# A minibinder against endoribonuclease YbeY

The target is endoribonuclease YbeY from a Planctomycetota bacterium.

Target sequence: MMDVTVVCDRVPLDAEVLSRVTAAIFRGEGADPLSVSLVVVDDAHMRQVNAEHLGHDWTTDVIAFDLREDTLDEDGPECEVYVNAELAAREASSRGGEASSELLFYVVHGLLHLLGYHDGTPAERGGMHALQRRYLEAAGVIPPN

Starting binder sequence: MTIFLPGSKPVPTLRAARIAARRFLRENFTPEERENAIVFIKVFRDEDGELQYQIESVNVEEQ

Predicted starting complex, target first:
């Protein structure tokens, strides 16, 4: 089960599309579906999450927390993912793309991190972006430019 | 398949909303149908300014 909490509703997020994207990822990676709490936030809330949990005072596109080793609560999520809808809207406008595709790009990025992918080097980042695009395409979503 | 729940009761925490959603899924769907379930939760402030969480919809795989 994934739960989606929409704190910032600036960008539409279609349930059927999100379902296809997440299923494509877990199937393509040969993984059991993760129990994820997805929270859709704005710049201010993302900055707050960074400050409270990572000791940073800036906003970003996606933050993913792996709680699988920290929780004994069956009712809690295994993972938390925060995605910045305000940034997605700005980036889509800047590039001439769809804000919903940009937001989904952040969701896929967060899920791939939780599945063990890294983006610490330019090559890893490029490989991650290519994989993000492939999963969106497999789900019928036109990826961001 | 998306099921809208306009009569769902608002609750004061996300945890309570998750529990309610899991119960709804368990009572109405097979384990296979709910494995990739997506639950949309609306967040708002009530008349007293307190955050409330309300299940808006559930998406399940069709069989």
């Amino acid at each position: 089960m994934m739960d989606v909490t929409v704190v910032c509703d600036r960008v539409p997020l279609d349930a059927e599309v999100l379902s296809r994207v997440t299923a494509a990822i877990f199937r393509g990676e040969g993984a059991d579906p993760l129990s994820v709490s997805l929270v859709v936030v704005d710049d201010a809330h993302m900055r707050q999450v960074n400050a409270e949990h990572l000791g940073h005072d800036w906003t970003t596109d996606v933050i993913a927390f792996d709680l699988r080793e920290d929780t004994l609560d069956e009712d809690g999520p295994e993972c938390e993912v925060y995605v910045n809808a305000e940034l997605a809207a700005r980036e889509a406008s800047s590039r001439g793309g769809e804000a919903s595709s940009e937001l989904l790009f952040y969701v896929v990025h967060g899920l791939l991190h939780l599945l063990g992918y890294h983006d610490g080097t330019p090559a890893e980042r490029g490989g991650m972006h290519a994989l993000q695009r492939r999963y969106l395409e497999a789900a019928g979503v036109i990826p961001p430019n | 398949m998306t099921i809208f729940l306009p009569g769902s009761k608002p609750v004061p925490t996300l945890r309570a909303a998750r529990i309610a959603a899991r119960r709804f899924l368990r009572e109405n769907f097979t384990p296979e149908e709910r494995e990739n379930a997506i639950v949309f939760i609306k967040v708002f402030r009530d008349e007293d300014g307190e955050l409330q969480y309300q299940i808006e919809s559930v998406n399940v795989e069709e069989q």

All structures and effects described here come from computer prediction, and none has been measured.

## The binder's helix and its neighbours

Trial 1 makes two substitutions in the binder, Arg22 to Lys in the helix and Val43 to Ile in the second strand. Arg22 lies against the target's Met1 and forms a salt bridge with its Asp75, while Val43 touches target Thr5. The predicted effect is positive, and both are carried forward. Lys22 still meets Met1 but trades the bridge for a hydrogen bond to the Asp75 backbone. Ile43 also reaches target Val7, and that added nonpolar contact may explain the gain.

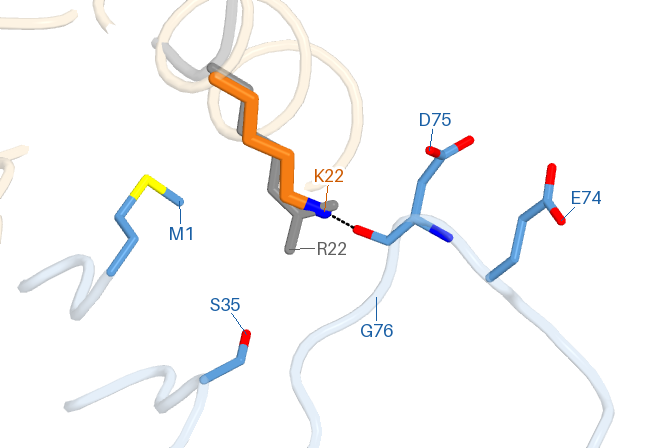
Arg22 to Lys near target Met1, Glu74 and Asp75, with the old side chain gray, the new one orange and target residues blue. Each close-up shows one of several predicted models, with close polar atoms joined by dashes; the description keeps to bonds found in a majority of the models.

Trial 2 changes Leu14 to Val and Arg18 to Tyr, both in the helix. Leu14 only grazes the target, whereas Arg18 forms a salt bridge with target Asp3, rests on Pro77, and hydrogen-bonds to Ser35 and the Asp75 backbone. The variant ranks far worse than the best design so far. Val14 remains marginal. Tyr18 fills the site and keeps the Ser35 bond, but cannot balance the charge of Asp3, a likely cost.

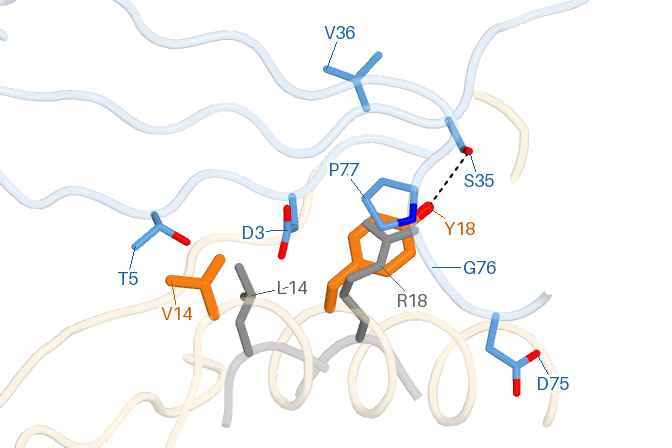
Arg18 to Tyr and Leu14 to Val, with target Asp3, Thr5, Ser35 and Pro77.

In trial 3, Arg15 to Gln accompanies Arg18 to Asp. Arg15 pairs with the target's Asp73 and Asp75, and Arg18 with its Asp3. The predicted effect is strongly negative, and the binder can no longer be placed reliably. Removing two positive charges and adding a negative one probably sets the helix against this acidic surface.

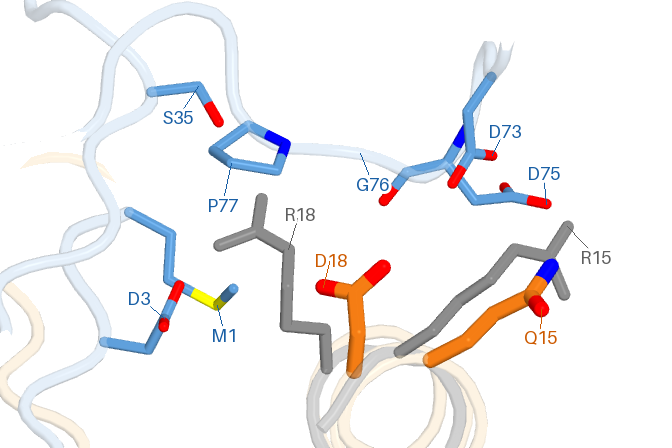
Arg18 to Asp and Arg15 to Gln, laid onto the earlier pose near target Asp3, Asp73 and Asp75.

Trial 4 introduces Ile19 to Arg in the helix and Glu35 to Tyr in the following loop. Ile19 sits against target Asp75, and Glu35 against target Pro33. This pair is expected to enhance affinity, and it joins the best design so far. Arg19 makes a salt bridge with Asp75, while Tyr35 stays on Pro33 and hydrogen-bonds to target Asp32. Both seem better suited to their acidic neighbours, though their contributions cannot be separated.

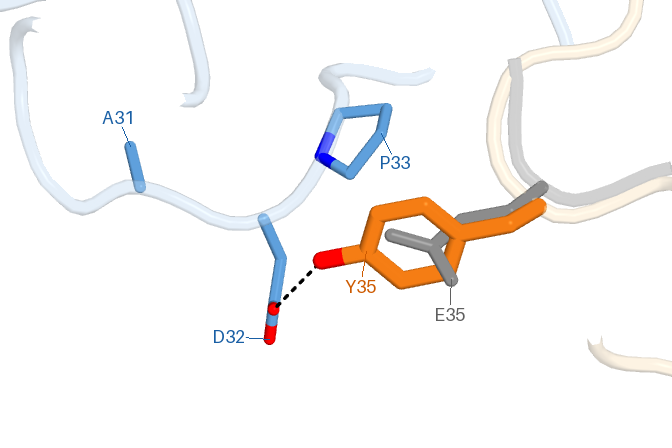
Glu35 to Tyr beside target Ala31, Asp32 and Pro33.

## The chain ends and the paired strands

Trial 5 takes Thr2 to Leu and Glu61 to Tyr, at opposite ends of the binder. Thr2 hydrogen-bonds to target Glu16, and Glu61 forms a salt bridge with target Arg27. The design ranks worse. Leu2 only brushes the target and Tyr61 finds no stable partner, suggesting that these peripheral sites reward polar pairing over bulk.

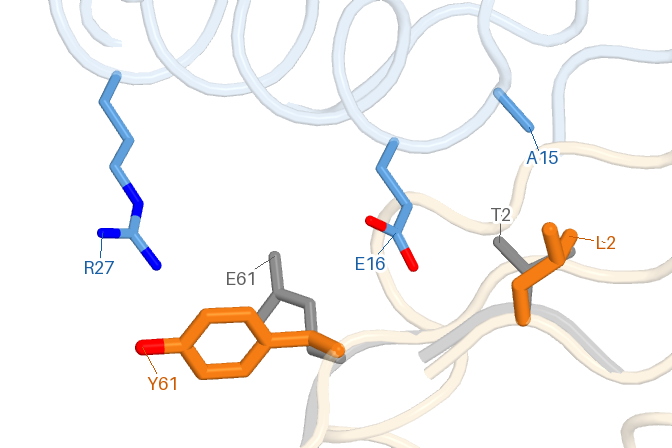
Thr2 to Leu and Glu61 to Tyr, with target Ala15, Glu16 and Arg27.

Trial 6 alters the second strand with Ile38 to Met and Val39 to Tyr. Ile38 rests on Leu18 and Ser19 of the target's helix. Val39 touches target Met1 and pairs, backbone to backbone, with its Met2 and Val4. The variant is predicted to bind far worse, and no dependable docking emerges. Both old residues are β-branched and favor strands, so longer replacements may loosen or crowd the pairing.

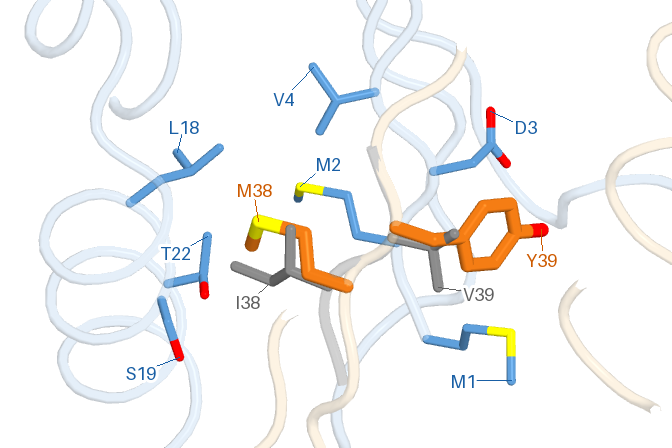
Ile38 to Met and Val39 to Tyr, with target Met1, Met2, Val4, Leu18 and Ser19.

Further along that strand, trial 7 makes Ile41 to Ser and Ile43 to Val. Ile41 lies over target Asp3 and bonds to the Val4 backbone, while Ile43 touches target Thr5. The combination is predicted to be deleterious. Ser41 keeps its backbone bond and adds one to target Val6, but leaves Asp3, and Val43 touches both Thr5 and target Val7. Backbone pairing apparently cannot make up for smaller side chains. Since valine reaches Val7 here, that contact is a doubtful explanation for trial 1.

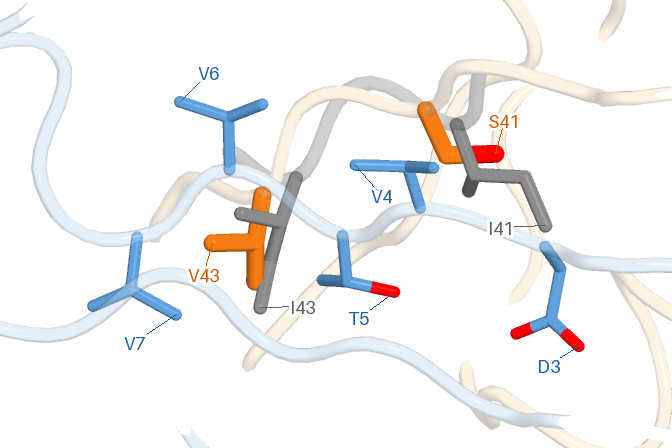
Ile41 to Ser and Ile43 to Val along target Asp3 to Val7.

Trial 8 combines Arg18 to Ile with Phe40 to Tyr. Arg18 holds target Asp3, and Phe40, on the second strand, nestles among target Val4, Val6, Leu13, Ala15 and Leu18. The result ranks far worse. The binder adopts a different pose, with Ile18 against target Val39 and Tyr82, and Tyr40 retaining only Val6. Either the lost charge or a hydroxyl in a nonpolar pocket could be responsible.

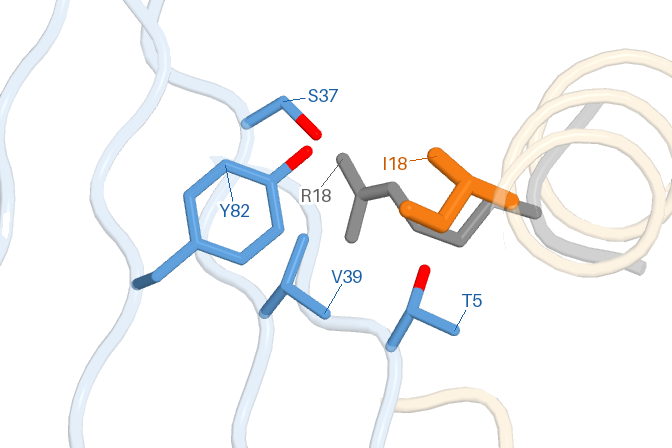
Arg18 to Ile, with the old binder laid onto the new pose near target Thr5, Ser37, Val39 and Tyr82.

## The connecting loop and the helix–strand face

Trial 9 makes Tyr35 to Lys and Asn36 to Gln in the binder's loop. Both old residues touch target Pro33, with Tyr35 hydrogen-bonding to target Asp32 and Asn36 to target Thr22. The substitutions are expected to reduce affinity. Lys35 stays on Pro33 and gains a backbone bond to target Met1, but does not engage Asp32, and Gln36 loses Thr22. Side-chain shape seems to matter more here than a complementary charge.

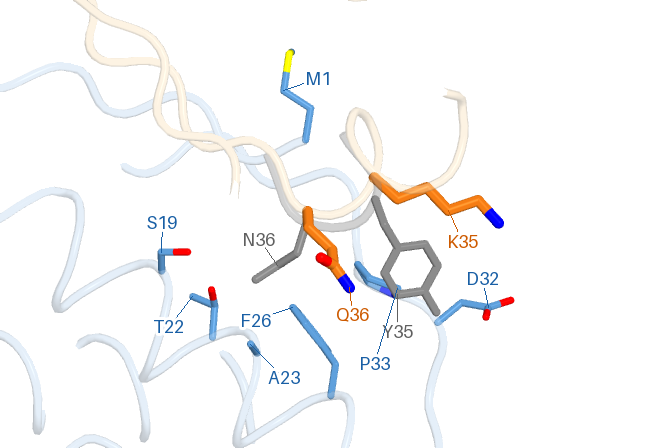
Asn36 to Gln and Tyr35 to Lys, with target Met1, Thr22, Asp32 and Pro33.

In trial 10 the substitutions are Arg19 to Lys and Phe40 to Arg. Arg19 bridges to target Asp75, and Phe40 fills the nonpolar pocket around target Val4 and Leu18. The predicted effect is negative. Lys19 touches Asp75 without a salt bridge, and Arg40 gives up the ring's packing for a hydrogen bond to the backbone of target Leu13. As in trial 8, a more polar side chain seems a poor match for this pocket.

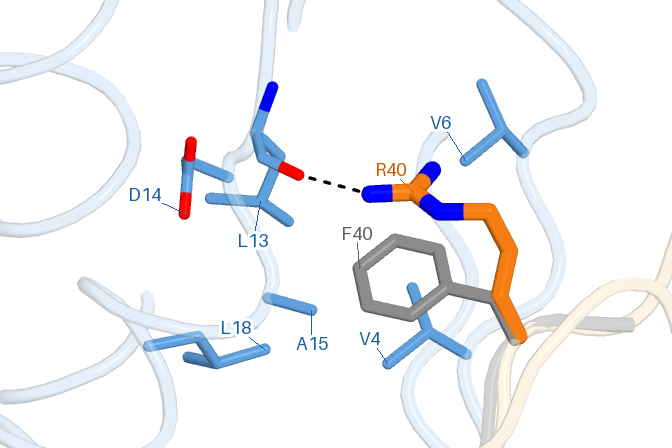
Phe40 to Arg among target Val4, Val6, Leu13, Ala15 and Leu18.

Trial 11 pairs Arg19 to Ala with Ile41 to Asn, residues that contact target Asp75 and Asp3 respectively. The variant is predicted to bind worse. Ala19 scarcely reaches Asp75, and Asn41, like serine earlier, keeps the backbone bond to target Val4 but loses the packing on Asp3. Either loss could account for the decline.

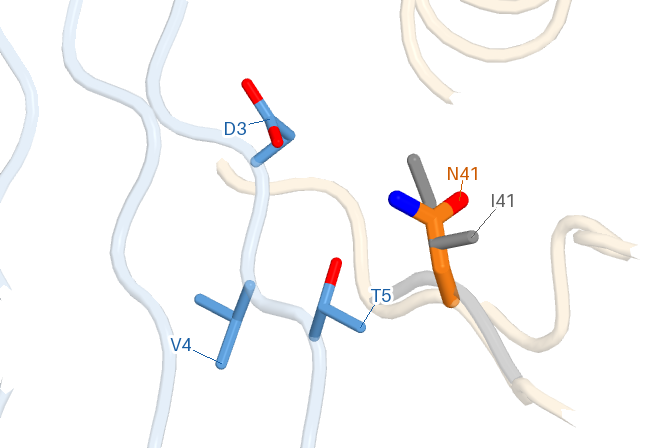
Ile41 to Asn beside target Asp3, Val4 and Thr5.

Trial 12 brings Arg18 to Thr and Ile43 to Tyr. Arg18 spans target Met1, Asp3, Ser35, Asp75 and Pro77, while Ile43 rests on target Thr5. The design ranks worse. Thr18 hydrogen-bonds to target Asp3 and Ser37, and Tyr43 covers Thr5 and Val7. The binder's Arg15 finds target Glu80, but its N-terminus releases target Glu16. These replacement polar contacts may explain why the setback is milder than in earlier trials at position 18.

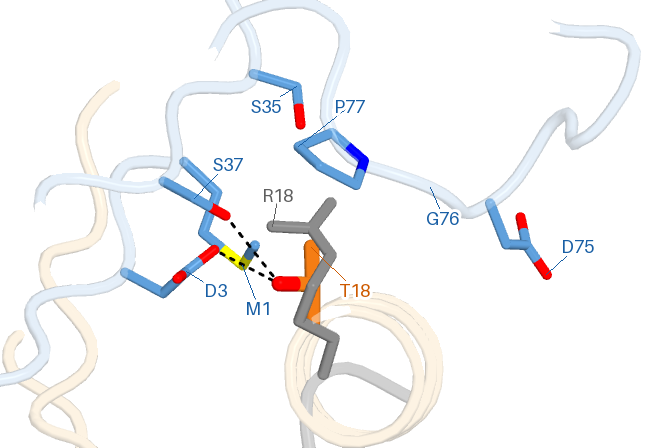
Arg18 to Thr near target Asp3, Ser35, Ser37 and Pro77.

Trial 13 changes Arg18 to Leu and Glu61 to Arg, which form salt bridges with target Asp3 and Arg27 respectively. The pair is predicted to be strongly deleterious, and the binder's position becomes uncertain. Leucine offers Asp3 no polar partner, and Arg61 would face a like charge, so both plausibly contribute.

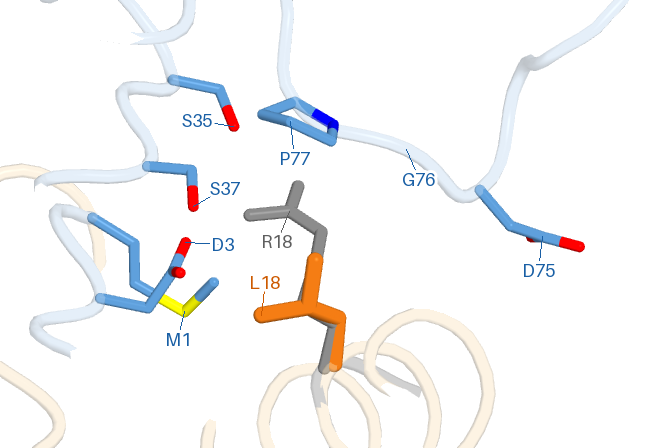
Arg18 to Leu, with target Met1, Asp3, Ser35, Asp75 and Pro77.

Trial 14 makes Tyr35 to Leu and Ile38 to His. Tyr35 contacts the target's Asp32 and Pro33, and Ile38 its Leu18 and Ser19. The variant ranks far worse and yields no trustworthy pose. Leucine cannot hydrogen-bond through its side chain, and a polar histidine ring probably fits badly where isoleucine meets the target's helix.

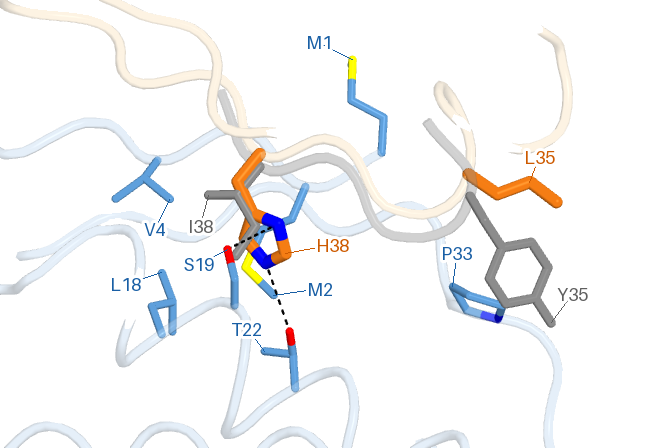
Ile38 to His and Tyr35 to Leu, with target Leu18, Ser19, Thr22 and Pro33.

Trial 15 tests Arg15 to Leu with Asn36 to Asp. Arg15 is salt-bridged to target Asp73, and Asn36 hydrogen-bonds to target Thr22. Together they are expected to reduce affinity. Leu15 lies against Asp73 and Asp75, and Asp36 keeps only its contact with target Pro33. The binder's Arg19 and Lys22 form new bridges to Asp73 and Asp75 respectively, apparently too little to offset a more negative binder and the missing Thr22 bond.

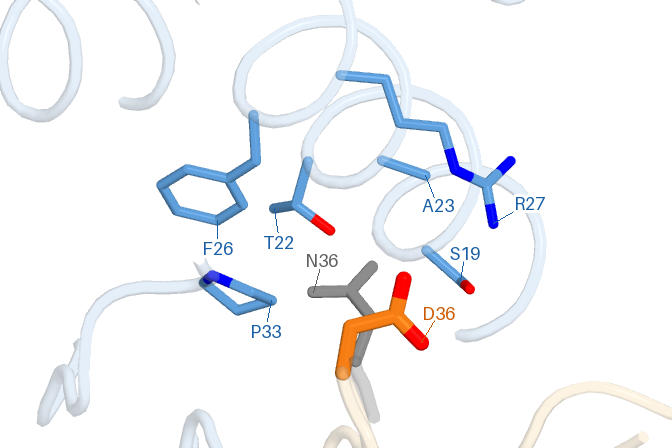
Asn36 to Asp near target Thr22, Ala23, Phe26 and Pro33.

Trial 16 combines Leu14 to Val with Tyr35 to Asp. Leu14 sits at the fringe of target Asp3, Thr5 and Ser37, and Tyr35 bonds to target Asp32. The predicted effect is strongly negative. Asp35 keeps target Pro33 and gains a backbone bond to target Met1, but loses Asp32, which may repel it. Val14 hardly contacts the target, yet both variants carrying it fare very poorly, so it may weaken the binder's helix.

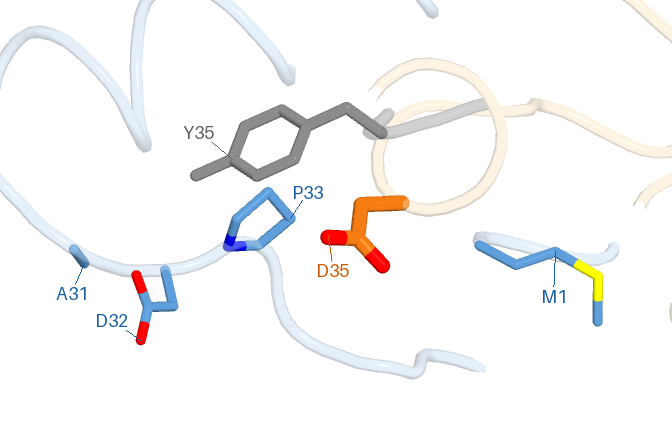
Tyr35 to Asp beside target Met1, Asp32 and Pro33.

In trial 17, Arg18 to Ala comes with Tyr35 to Asn. Arg18 reaches target Asp3 and Ser35, and Tyr35 lies across target Asp32 and Pro33. The design is predicted to bind far worse, with no reliable placement. Shortening both side chains presumably removes support from the helix and the loop at once.

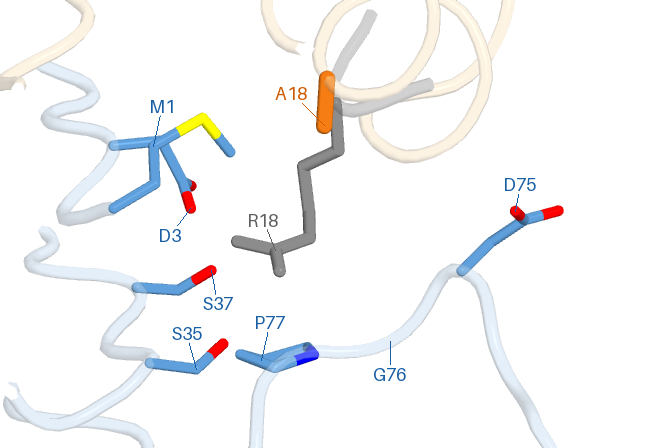
Arg18 to Ala, laid onto the earlier pose near target Asp3, Ser35, Asp75 and Pro77.

Trial 18 makes Lys22 to Arg and Ile38 to Val. Lys22 now touches target Met1 and bonds to the Glu74 backbone, while Ile38 rests on target Leu18 and Ser19. The variant ranks worse. Arg22 keeps those contacts and adds a salt bridge to target Asp75, whereas Val38 no longer reaches Leu18. That gap is a plausible cause, although trial 1 also favored the design with Lys22.

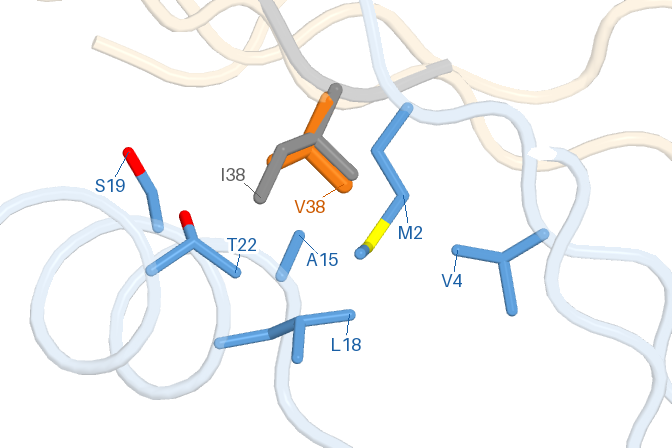
Ile38 to Val near target Met2, Val4, Leu18 and Ser19.

Trial 19 changes Leu25 to Met and Ile38 to Lys. Leu25, in the helix, leans on target Met1, and Ile38 on target Leu18 and Ser19. The substitutions are expected to reduce affinity sharply, and the complex cannot be modelled with confidence. A charge in isoleucine's snug site is the likelier problem, since Leu25 to Met is conservative.

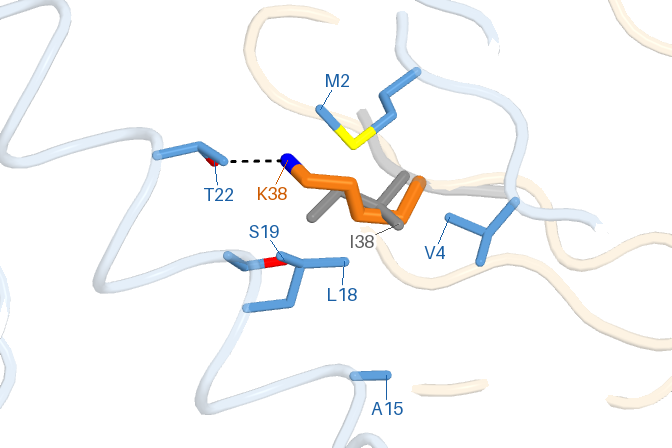
Ile38 to Lys near target Met2, Val4, Leu18 and Ser19.

## The whole interface

The best design overall comes from trial 4 and carries Ile19 to Arg, Arg22 to Lys, Glu35 to Tyr and Val43 to Ile. It ranks far better than the start, and its interface is predicted with confidence.

Final sequence: MTIFLPGSKPVPTLRAARRAAKRFLRENFTPEERYNAIVFIKIFRDEDGELQYQIESVNVEEQ

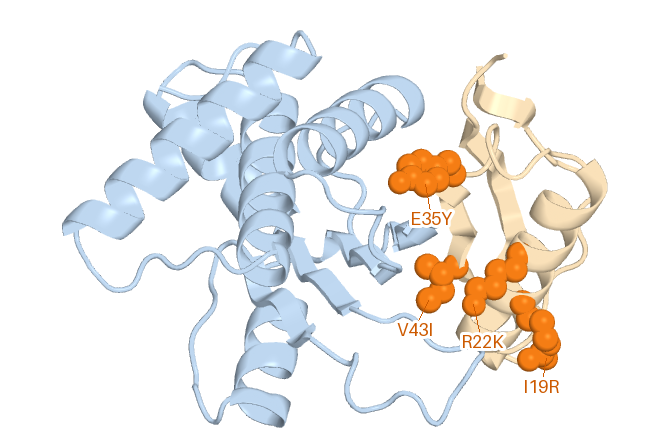
The final complex, with the target pale blue, the binder pale orange and side chains that differ from the start as orange spheres.

## What the target wants from a binder

The predictions favor a binder strand that pairs with the backbone of target Met2 and Val4 and carries nonpolar side chains: Ile38 against the target's helix, Val39 on its Met1, Phe40 in the pocket, and Ile41 and Ile43 along its strand. Isoleucine at 38 outranks every shorter, longer or polar alternative tried.

On the binder's helix they favor positive charge, above all Arg18 facing target Asp3, supported by Arg15, Arg19 and Lys22 along the target's acidic loop from Asp73 to Asp75. At the edges they favor specific polar partners, with binder Tyr35, Asn36, Thr2 and Glu61 meeting target Asp32, Thr22, Glu16 and Arg27 respectively.

Substitutions always come in pairs here, so these preferences are inferred. The predictions argue against replacing the binder's Arg18, placing acids at its positions 18, 35 or 36, and making the side chains of its pairing strand polar.